# Mutating a minibinder against a bacterial STAS domain-containing protein

Target sequence: MRGQIPILRIGPTLLTTVHIDLRDAVADAFQEDVLEAIEKTGSTGLLIDISGLDTVDSYVARIVAETGRMAKLMGTSTVLVGMRPEVSATLIRMGYAMEGVRTALNVDDGLELLGHVVPKRRGT

Starting binder sequence: SRRELEEKMDRLIDMYLEQHIIVSRTRHAAEAAQRAGNYARARELRAELKKAQEKAQSLFQQLLEVQAQLDALN

Predicted complex (target, then binder):
């Protein structure tokens, strides 16, 4: 599966935006890419933006939760952003209650939760 | 040059984060209009949300391009 998910570095945080369905091989590639990036960069935060996905089912939710738990073992905190209200309710009902993954309204709030204040306009 | 790319990266990061604030505010407004029964307004705001999300994705792609250029200089 060649549809790799791009990963952007913003300070000590990795940011990825998911625009393709996370299925078997794509999910494996996603997890491998994220964990390799954490190890290579030493990042302490991971921000996953799923606002580009039309639907999030129990399989995708599980992949995100598993990725967050693996990142935590490497010392990296994970925040999920871009969830629609119906997706949030679905995740809670399915029992994928963000174990090891926190949530935020947007990327800026997610970075703040990770203890990272991006250079926007503090100090100027 | 490296300095020029770094300055571009900083500007794009600012634009990207600002765009995500716009996305969040637009999503919230669309949800509030829907809850209030203002369905015509909710539809308008969802169309605006889609456009805002497309812009955020465009900025993300530009950031990836600049990041790749900076990495190539190392």
């Amino acid at each position: 599966m060649r549809g790799q998910i791009p990963i952007l570095r913003i300070g000590p945080t990795l940011l990825t935006t998911v625009h393709i369905d996370l299925r078997d091989a794509v999910a494996d590639a996603f997890q491998e890419d994220v964990l390799e990036a954490i190890e290579k960069t030493g990042s302490t935060g991971l921000l996953i933006d799923i606002s580009g996905l039309d639907t999030v089912d129990s399989y995708v939710a599980r992949i995100v939760a598993e990725t967050g738990r693996m990142a935590k073992l490497m010392g990296t905190s994970t925040v999920l952003v871009g969830m629609r209200p119906e997706v949030s309710a679905t995740l809670i009902r399915m029992g994928y209650a963000m174990e090891g993954v926190r949530t935020a309204l947007n990327v800026d709030d997610g970075l703040e939760l990770l203890g990272h204040v991006v250079p926007k306009r503090r100090g100027t | 040059s490296r300095r020029e790319l770094e300055e571009k990266m900083d500007r794009l990061i600012d634009m990207y984060l600002e765009q995500h604030i716009i996305v969040s505010r637009t999503r919230h407004a669309a949800e509030a209009a829907q809850r209030a029964g203002n369905y015509a307004r909710a539809r308008e705001l969802r169309a605006e949300l889609k456009k805002a999300q497309e812009k955020a994705q465009s900025l993300f792609q530009q950031l990836l391009e600049v990041q790749a250029q900076l990495d190539a200089l190392n």

Every structure and change in binding described here is a computed prediction, not a measurement.

## Candidate 1: p.Leu17Trp

Once p.Leu17Trp is in the binder, predicted affinity is lower than for the starting design, which remains the current lead. Leu17, on the binder's first helix, rests against the target's Val107. The variant has no reliable binding pose, so we can only infer that tryptophan is too bulky here.

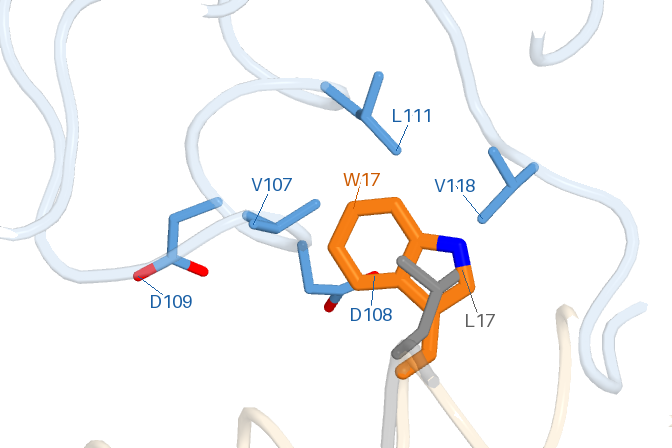
Close-up of p.Leu17Trp laid onto the lead's pose, with the old side chain gray, the new one orange and target residues, including Val107, Asp108 and Leu111, blue. Throughout, dashed lines are the polar contacts of just the one model drawn; the text goes by what most predictions agree on, which may be fewer bonds.

## Candidate 2: p.Gln67Phe

The p.Gln67Phe variant is predicted to lose affinity. Gln67, on the binder's second helix, hydrogen-bonds to the backbone of target Ile7 and Arg9 while lying against Leu8 and Arg9. Phenylalanine cannot make those bonds, which may be why no convincing complex emerges.

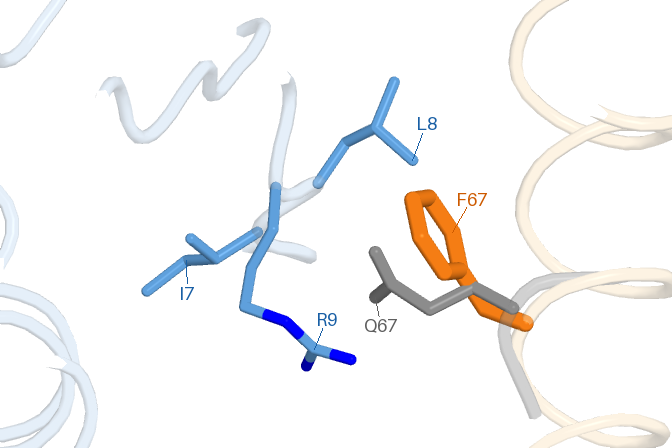
The p.Gln67Phe variant laid onto the lead's pose, beside target Ile7, Leu8 and Arg9.

## Candidate 3: p.Gln67Asp

For p.Gln67Asp, modelled binding deteriorates relative to the current lead, and the pose is uncertain. Aspartate is polar, but it is shorter than glutamine and lacks the amide's hydrogen-bond donor, so it probably cannot hold the same stretch of target backbone.

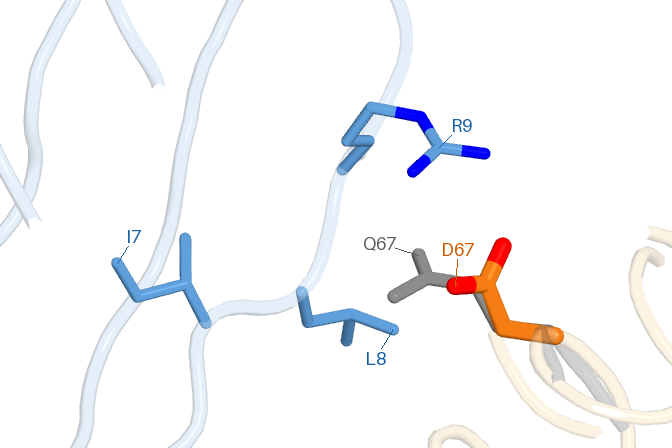
The p.Gln67Asp variant overlaid on the lead's pose, with target Ile7, Leu8 and Arg9.

## Candidate 4: p.Gln67Glu

Grafting p.Gln67Glu onto the current lead loosens its predicted grip and leaves its placement in doubt. Glutamate matches glutamine's length, so reach alone seems insufficient. The likely problem is that a charged carboxylate cannot donate a hydrogen bond to the target's backbone.

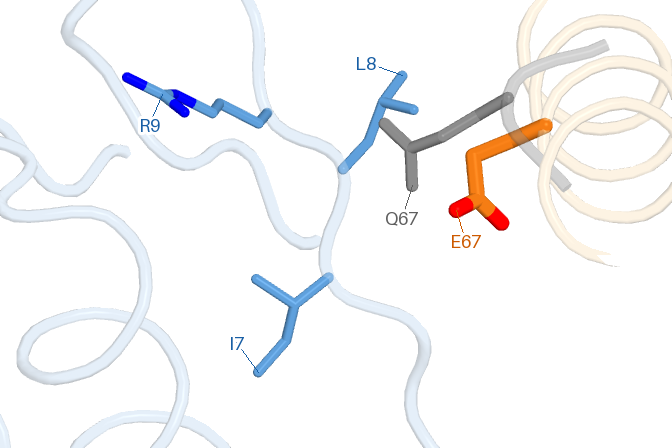
Close-up of p.Gln67Glu with target Ile7, Leu8 and Arg9.

## Candidate 5: p.Phe60Gln

With p.Phe60Gln in the sequence, affinity is expected to be lower. Phe60, on the binder's second helix, covers a largely nonpolar patch formed by target Pro6, Leu8, Leu15 and Thr17. A flexible, polar glutamine is presumably a poor substitute for the ring, and the variant finds no dependable pose.

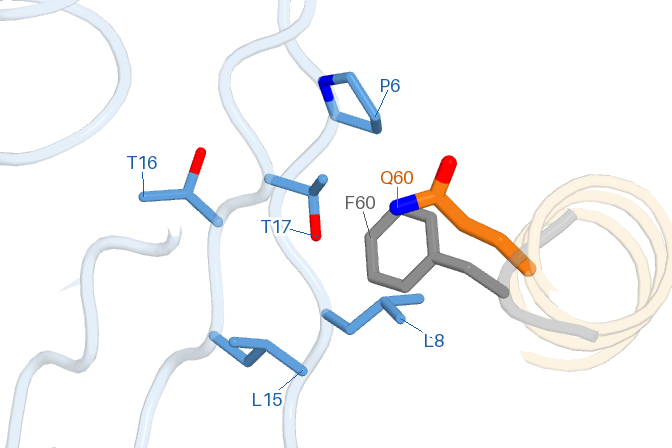
Close-up of p.Phe60Gln among target Pro6, Leu8, Leu15 and Thr17.

## Candidate 6: p.Tyr16Val + p.Gln67Tyr

The p.Tyr16Val + p.Gln67Tyr variant is computed to lose affinity. It gives up both the first-helix ring that contacts target Leu15 and the amide that bonds to the target's backbone. Either loss could matter, and the uncertain complex cannot separate them.

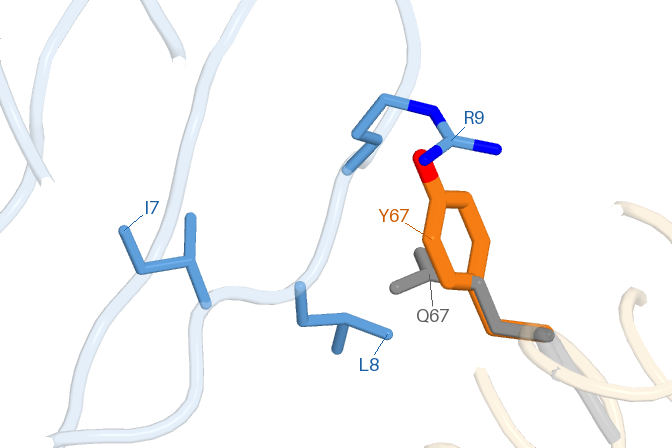
The p.Gln67Tyr mutation laid onto the lead's pose, near target Ile7, Leu8 and Arg9.

## Candidate 7: p.Tyr16Asn

For p.Tyr16Asn, predicted binding deteriorates against the current lead. A small, polar asparagine probably cannot replace the broad surface that tyrosine offers target Leu15, though there is no trustworthy pose to confirm this.

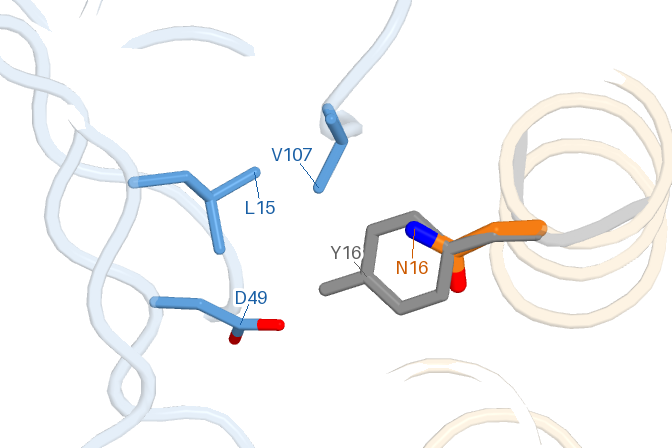
The p.Tyr16Asn variant overlaid on the lead's pose, with target Leu15, Asp49 and Val107.

## Candidate 8: p.Glu31Asp

Grafting p.Glu31Asp onto the starting design improves its predicted grip, and this variant becomes the current lead. The first-helix side chain loses one carbon but keeps its charge and its contact with target Pro85. Elsewhere, binder His20 gains contact with target Asn106. The helix may settle more comfortably, but the contacts offer little explanation.

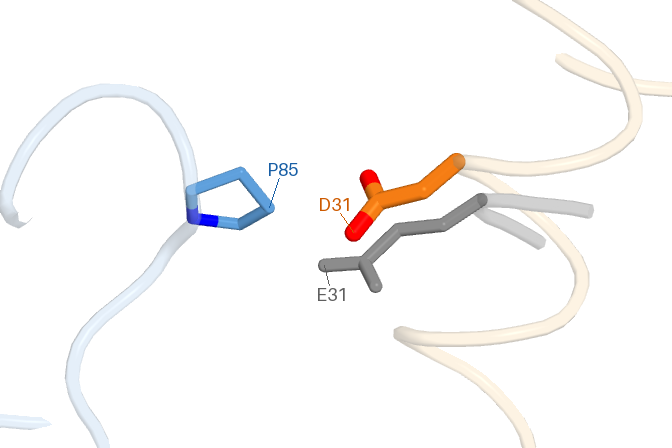
Close-up of p.Glu31Asp beside target Pro85.

## Candidate 9: p.Arg27Met

Once p.Arg27Met is in the sequence, predicted affinity is far higher. Arg27, on the binder's first helix, presses against target Arg84, putting two positive charges together. Methionine keeps that contact without the charge and also reaches target Ser51. Binder His20 now meets target Asp49, and binder His28 meets target Pro85.

Relieving the repulsion plausibly lets this part of the helix sit closer. The current lead now carries Met27 and Asp31.

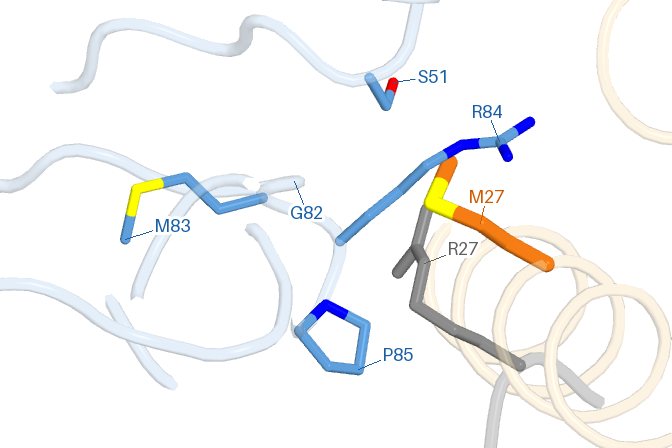
Close-up of p.Arg27Met with target Ser51, Arg84 and Pro85.

## Candidate 10: p.Leu49Met

The p.Leu49Met variant is expected to lose affinity. Leu49, on the binder's second helix, only grazes target Arg84. Methionine does the same, so the contacts do not explain the loss.

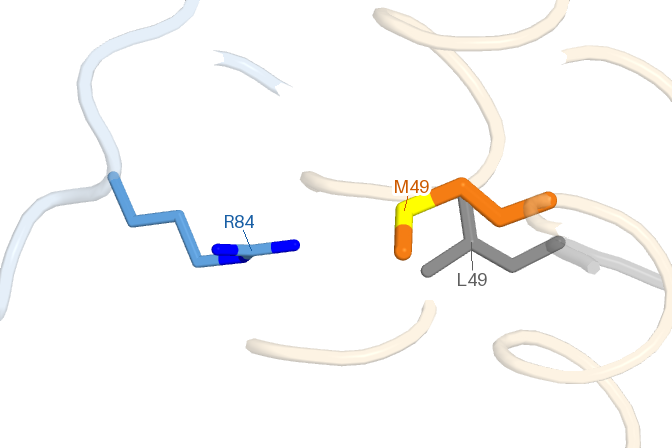
Close-up of p.Leu49Met near target Arg84.

## Candidate 11: p.Leu49Gln

For p.Leu49Gln, computed binding deteriorates relative to the current lead. Leucine's faint contact with target Arg84 gives way to no consistent contact at all. That is an incomplete explanation, since methionine keeps the contact and also fares worse.

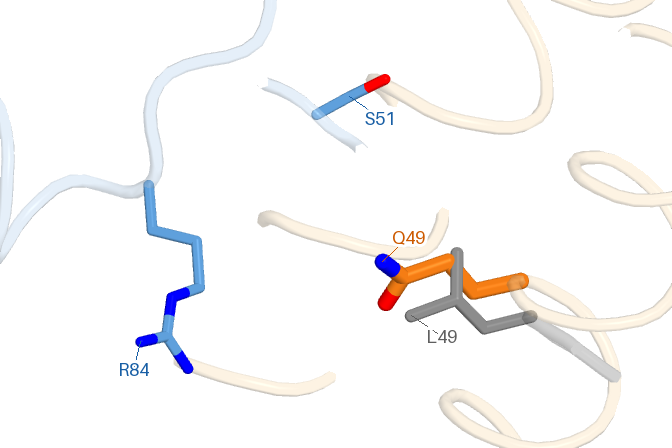
Close-up of p.Leu49Gln with target Ser51 and Arg84.

## Candidate 12: p.Leu63Phe

Grafting p.Leu63Phe onto the current lead greatly loosens its modelled grip. Leu63, on the binder's second helix, sits against target Leu8, as do binder Phe60, Leu64 and Gln67. The variant cannot be placed reliably, perhaps because a rigid ring overfills this crowded spot.

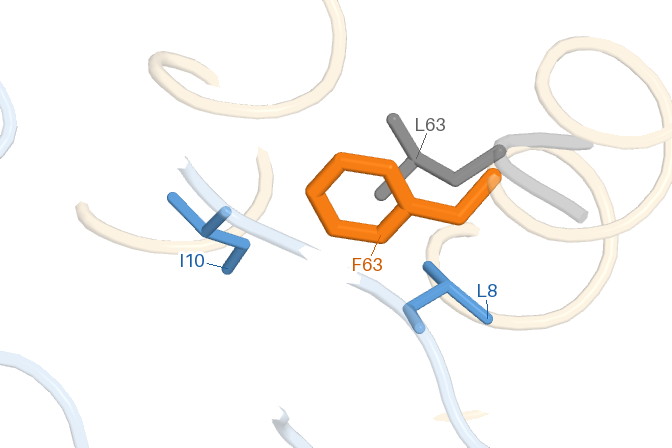
Close-up of p.Leu63Phe beside target Leu8 and Ile10.

## Candidate 13: p.Glu4Arg

With p.Glu4Arg in the sequence, predicted affinity is essentially unchanged. Neither side chain, near the start of the binder's first helix, keeps contact with the target, which probably explains why reversing the charge is tolerated. Binder Leu17 picks up target Val118 without evident benefit, and the mutation is not kept.

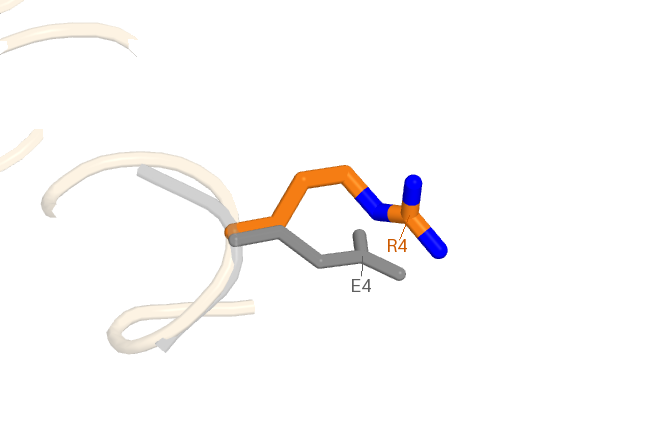
Close-up of p.Glu4Arg, with no target residue near enough to draw.

## Candidate 14: p.Phe60Trp

The p.Phe60Trp variant is predicted to lose affinity. Tryptophan still covers target Pro6, Leu8, Leu15 and Thr17, but binder Tyr16 loses contact with target Val107, and binder Leu64 with target Leu8. The larger ring seems to keep its place at its neighbours' expense.

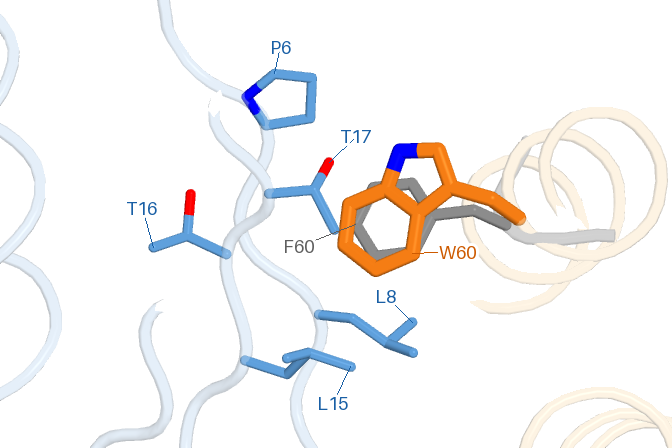
Close-up of p.Phe60Trp among target Pro6, Leu8, Leu15 and Thr17.

## Candidate 15: p.Tyr16Ile

For p.Tyr16Ile, modelled binding deteriorates sharply, with no clear pose. In the current lead, Tyr16 spans target Leu15 and Val107. Isoleucine is hydrophobic but short and branched, so the result suggests that reach and shape matter here.

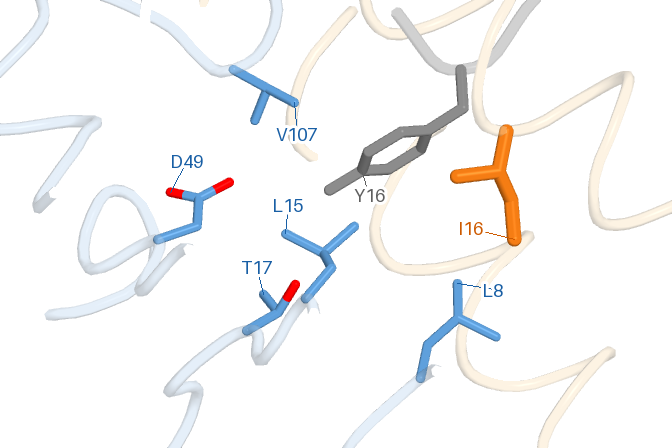
Close-up of p.Tyr16Ile with target Leu15, Asp49 and Val107.

## Candidate 16: p.Tyr16Phe + p.Met27Arg

Adding p.Tyr16Phe + p.Met27Arg to the current lead greatly loosens its predicted grip. Binder Phe16 touches target Leu15 but no longer Val107, while binder Arg27 again brings positive charge close to target Arg84. Binder His20 loses its hydrogen bond and packing with target Asp49, and binder Leu17 parts from target Asp108.

Renewed repulsion is a likely contributor, given candidate 9. The cost of removing the tyrosine hydroxyl alone remains unknown.

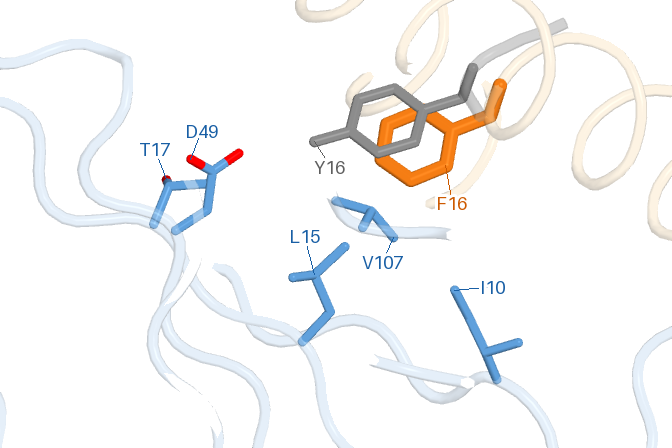
Close-up of p.Tyr16Phe with target Leu15, Asp49 and Val107.

## Candidate 17: p.Leu49Phe

Once p.Leu49Phe is in the sequence, computed affinity is about the same. The ring makes fuller contact with target Arg84 than leucine does, while binder Met27 trades target Ser51 for Gly82 and Met83. The rearrangement appears to bring no net gain, and the current lead keeps Leu49.

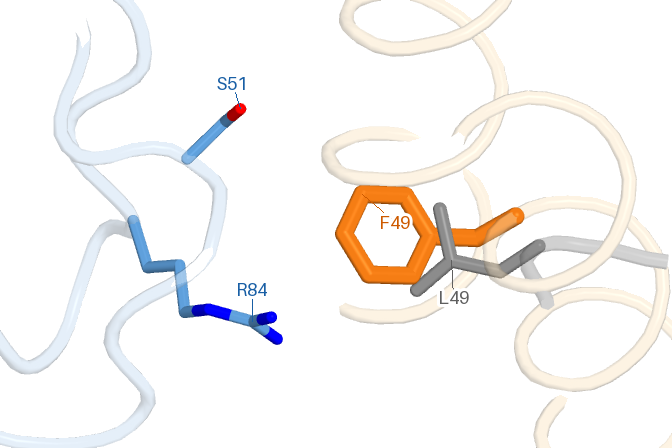
Close-up of p.Leu49Phe near target Ser51 and Arg84.

## Candidate 18: p.Ile21Lys + p.Ser24Val

The p.Ile21Lys + p.Ser24Val variant is predicted to gain affinity, and both first-helix mutations join the current lead. Where binder Ile21 merely brushes target Asn106 and Asp108, lysine lies against Asp108 and forms a salt bridge with it. Valine gives up serine's hydrogen bond to the backbone of target Leu105 and only skims target Gly82, Leu105 and Asn106. Binder His28 also gains a hydrogen bond to the backbone of target Met83.

The new charge pair is an appealing explanation, but neither mutation is tried alone, so the credit belongs to the combination.

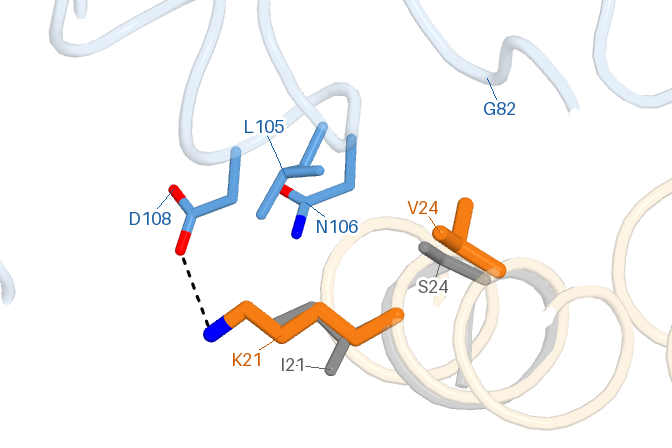
Close-up of p.Ile21Lys + p.Ser24Val with target Gly82, Leu105, Asn106 and Asp108.

## Candidate 19: p.His28Met

For p.His28Met, predicted binding stays about level with the current lead. Methionine retains the contact with target Pro85 but loses the hydrogen bond to the backbone of target Met83, suggesting that this bond is dispensable. The lead keeps His28.

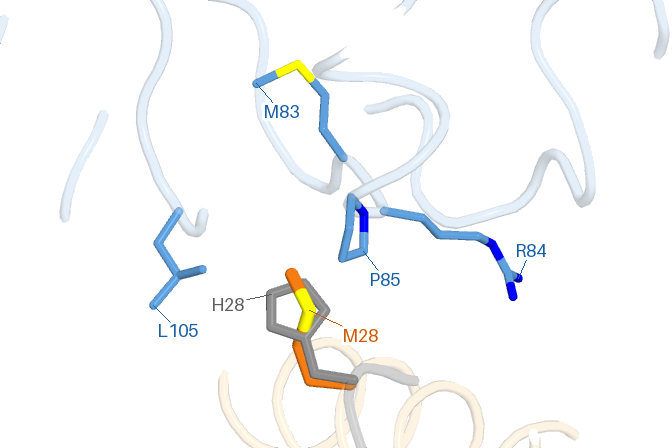
Close-up of p.His28Met with target Met83, Arg84 and Pro85.

## The final design: p.Ile21Lys + p.Ser24Val + p.Arg27Met + p.Glu31Asp

Candidate 18 is the best overall, with a confidently modelled interface and far better predicted binding than the start.

Final binder sequence: SRRELEEKMDRLIDMYLEQHKIVVRTMHAADAAQRAGNYARARELRAELKKAQEKAQSLFQQLLEVQAQLDALN

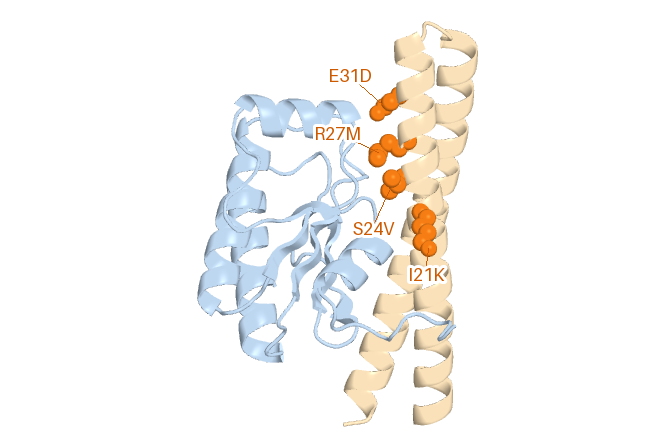
The whole final complex, with the target pale blue, the binder pale orange and side chains that differ from the start as orange spheres.

## What this target wants from a binder

Around target Leu8, Leu15 and Val107, the predictions favor closely fitted hydrophobic and aromatic side chains: binder Tyr16, Leu17, Phe60 and Leu63. They disfavor larger rings at 17, 60 and 63, glutamine at 60, and smaller, nonaromatic residues at 16. Along the backbone of target Ile7 and Arg9, they prefer the neutral amide of binder Gln67 to acidic or aromatic replacements. Binder His20, Leu64 and Asp71 also contribute modelled contacts, with target Asp49, Leu8 and Arg9 respectively, though no mutation tests them.

Near target Arg84, the predictions strongly favor uncharged methionine over arginine at binder position 27. They also prefer aspartate at 31, which forms a salt bridge with that target arginine in the final model. Opposite target Asp108, they favor binder Lys21, introduced together with Val24. Binder positions 4 and 28 tolerate the mutations tried, while 49 accepts leucine or phenylalanine better than methionine or glutamine.

Overall, the predictions favor preserving the fitted hydrophobic patch and the hydrogen bonds of binder Gln67, while matching the surrounding charges to the target.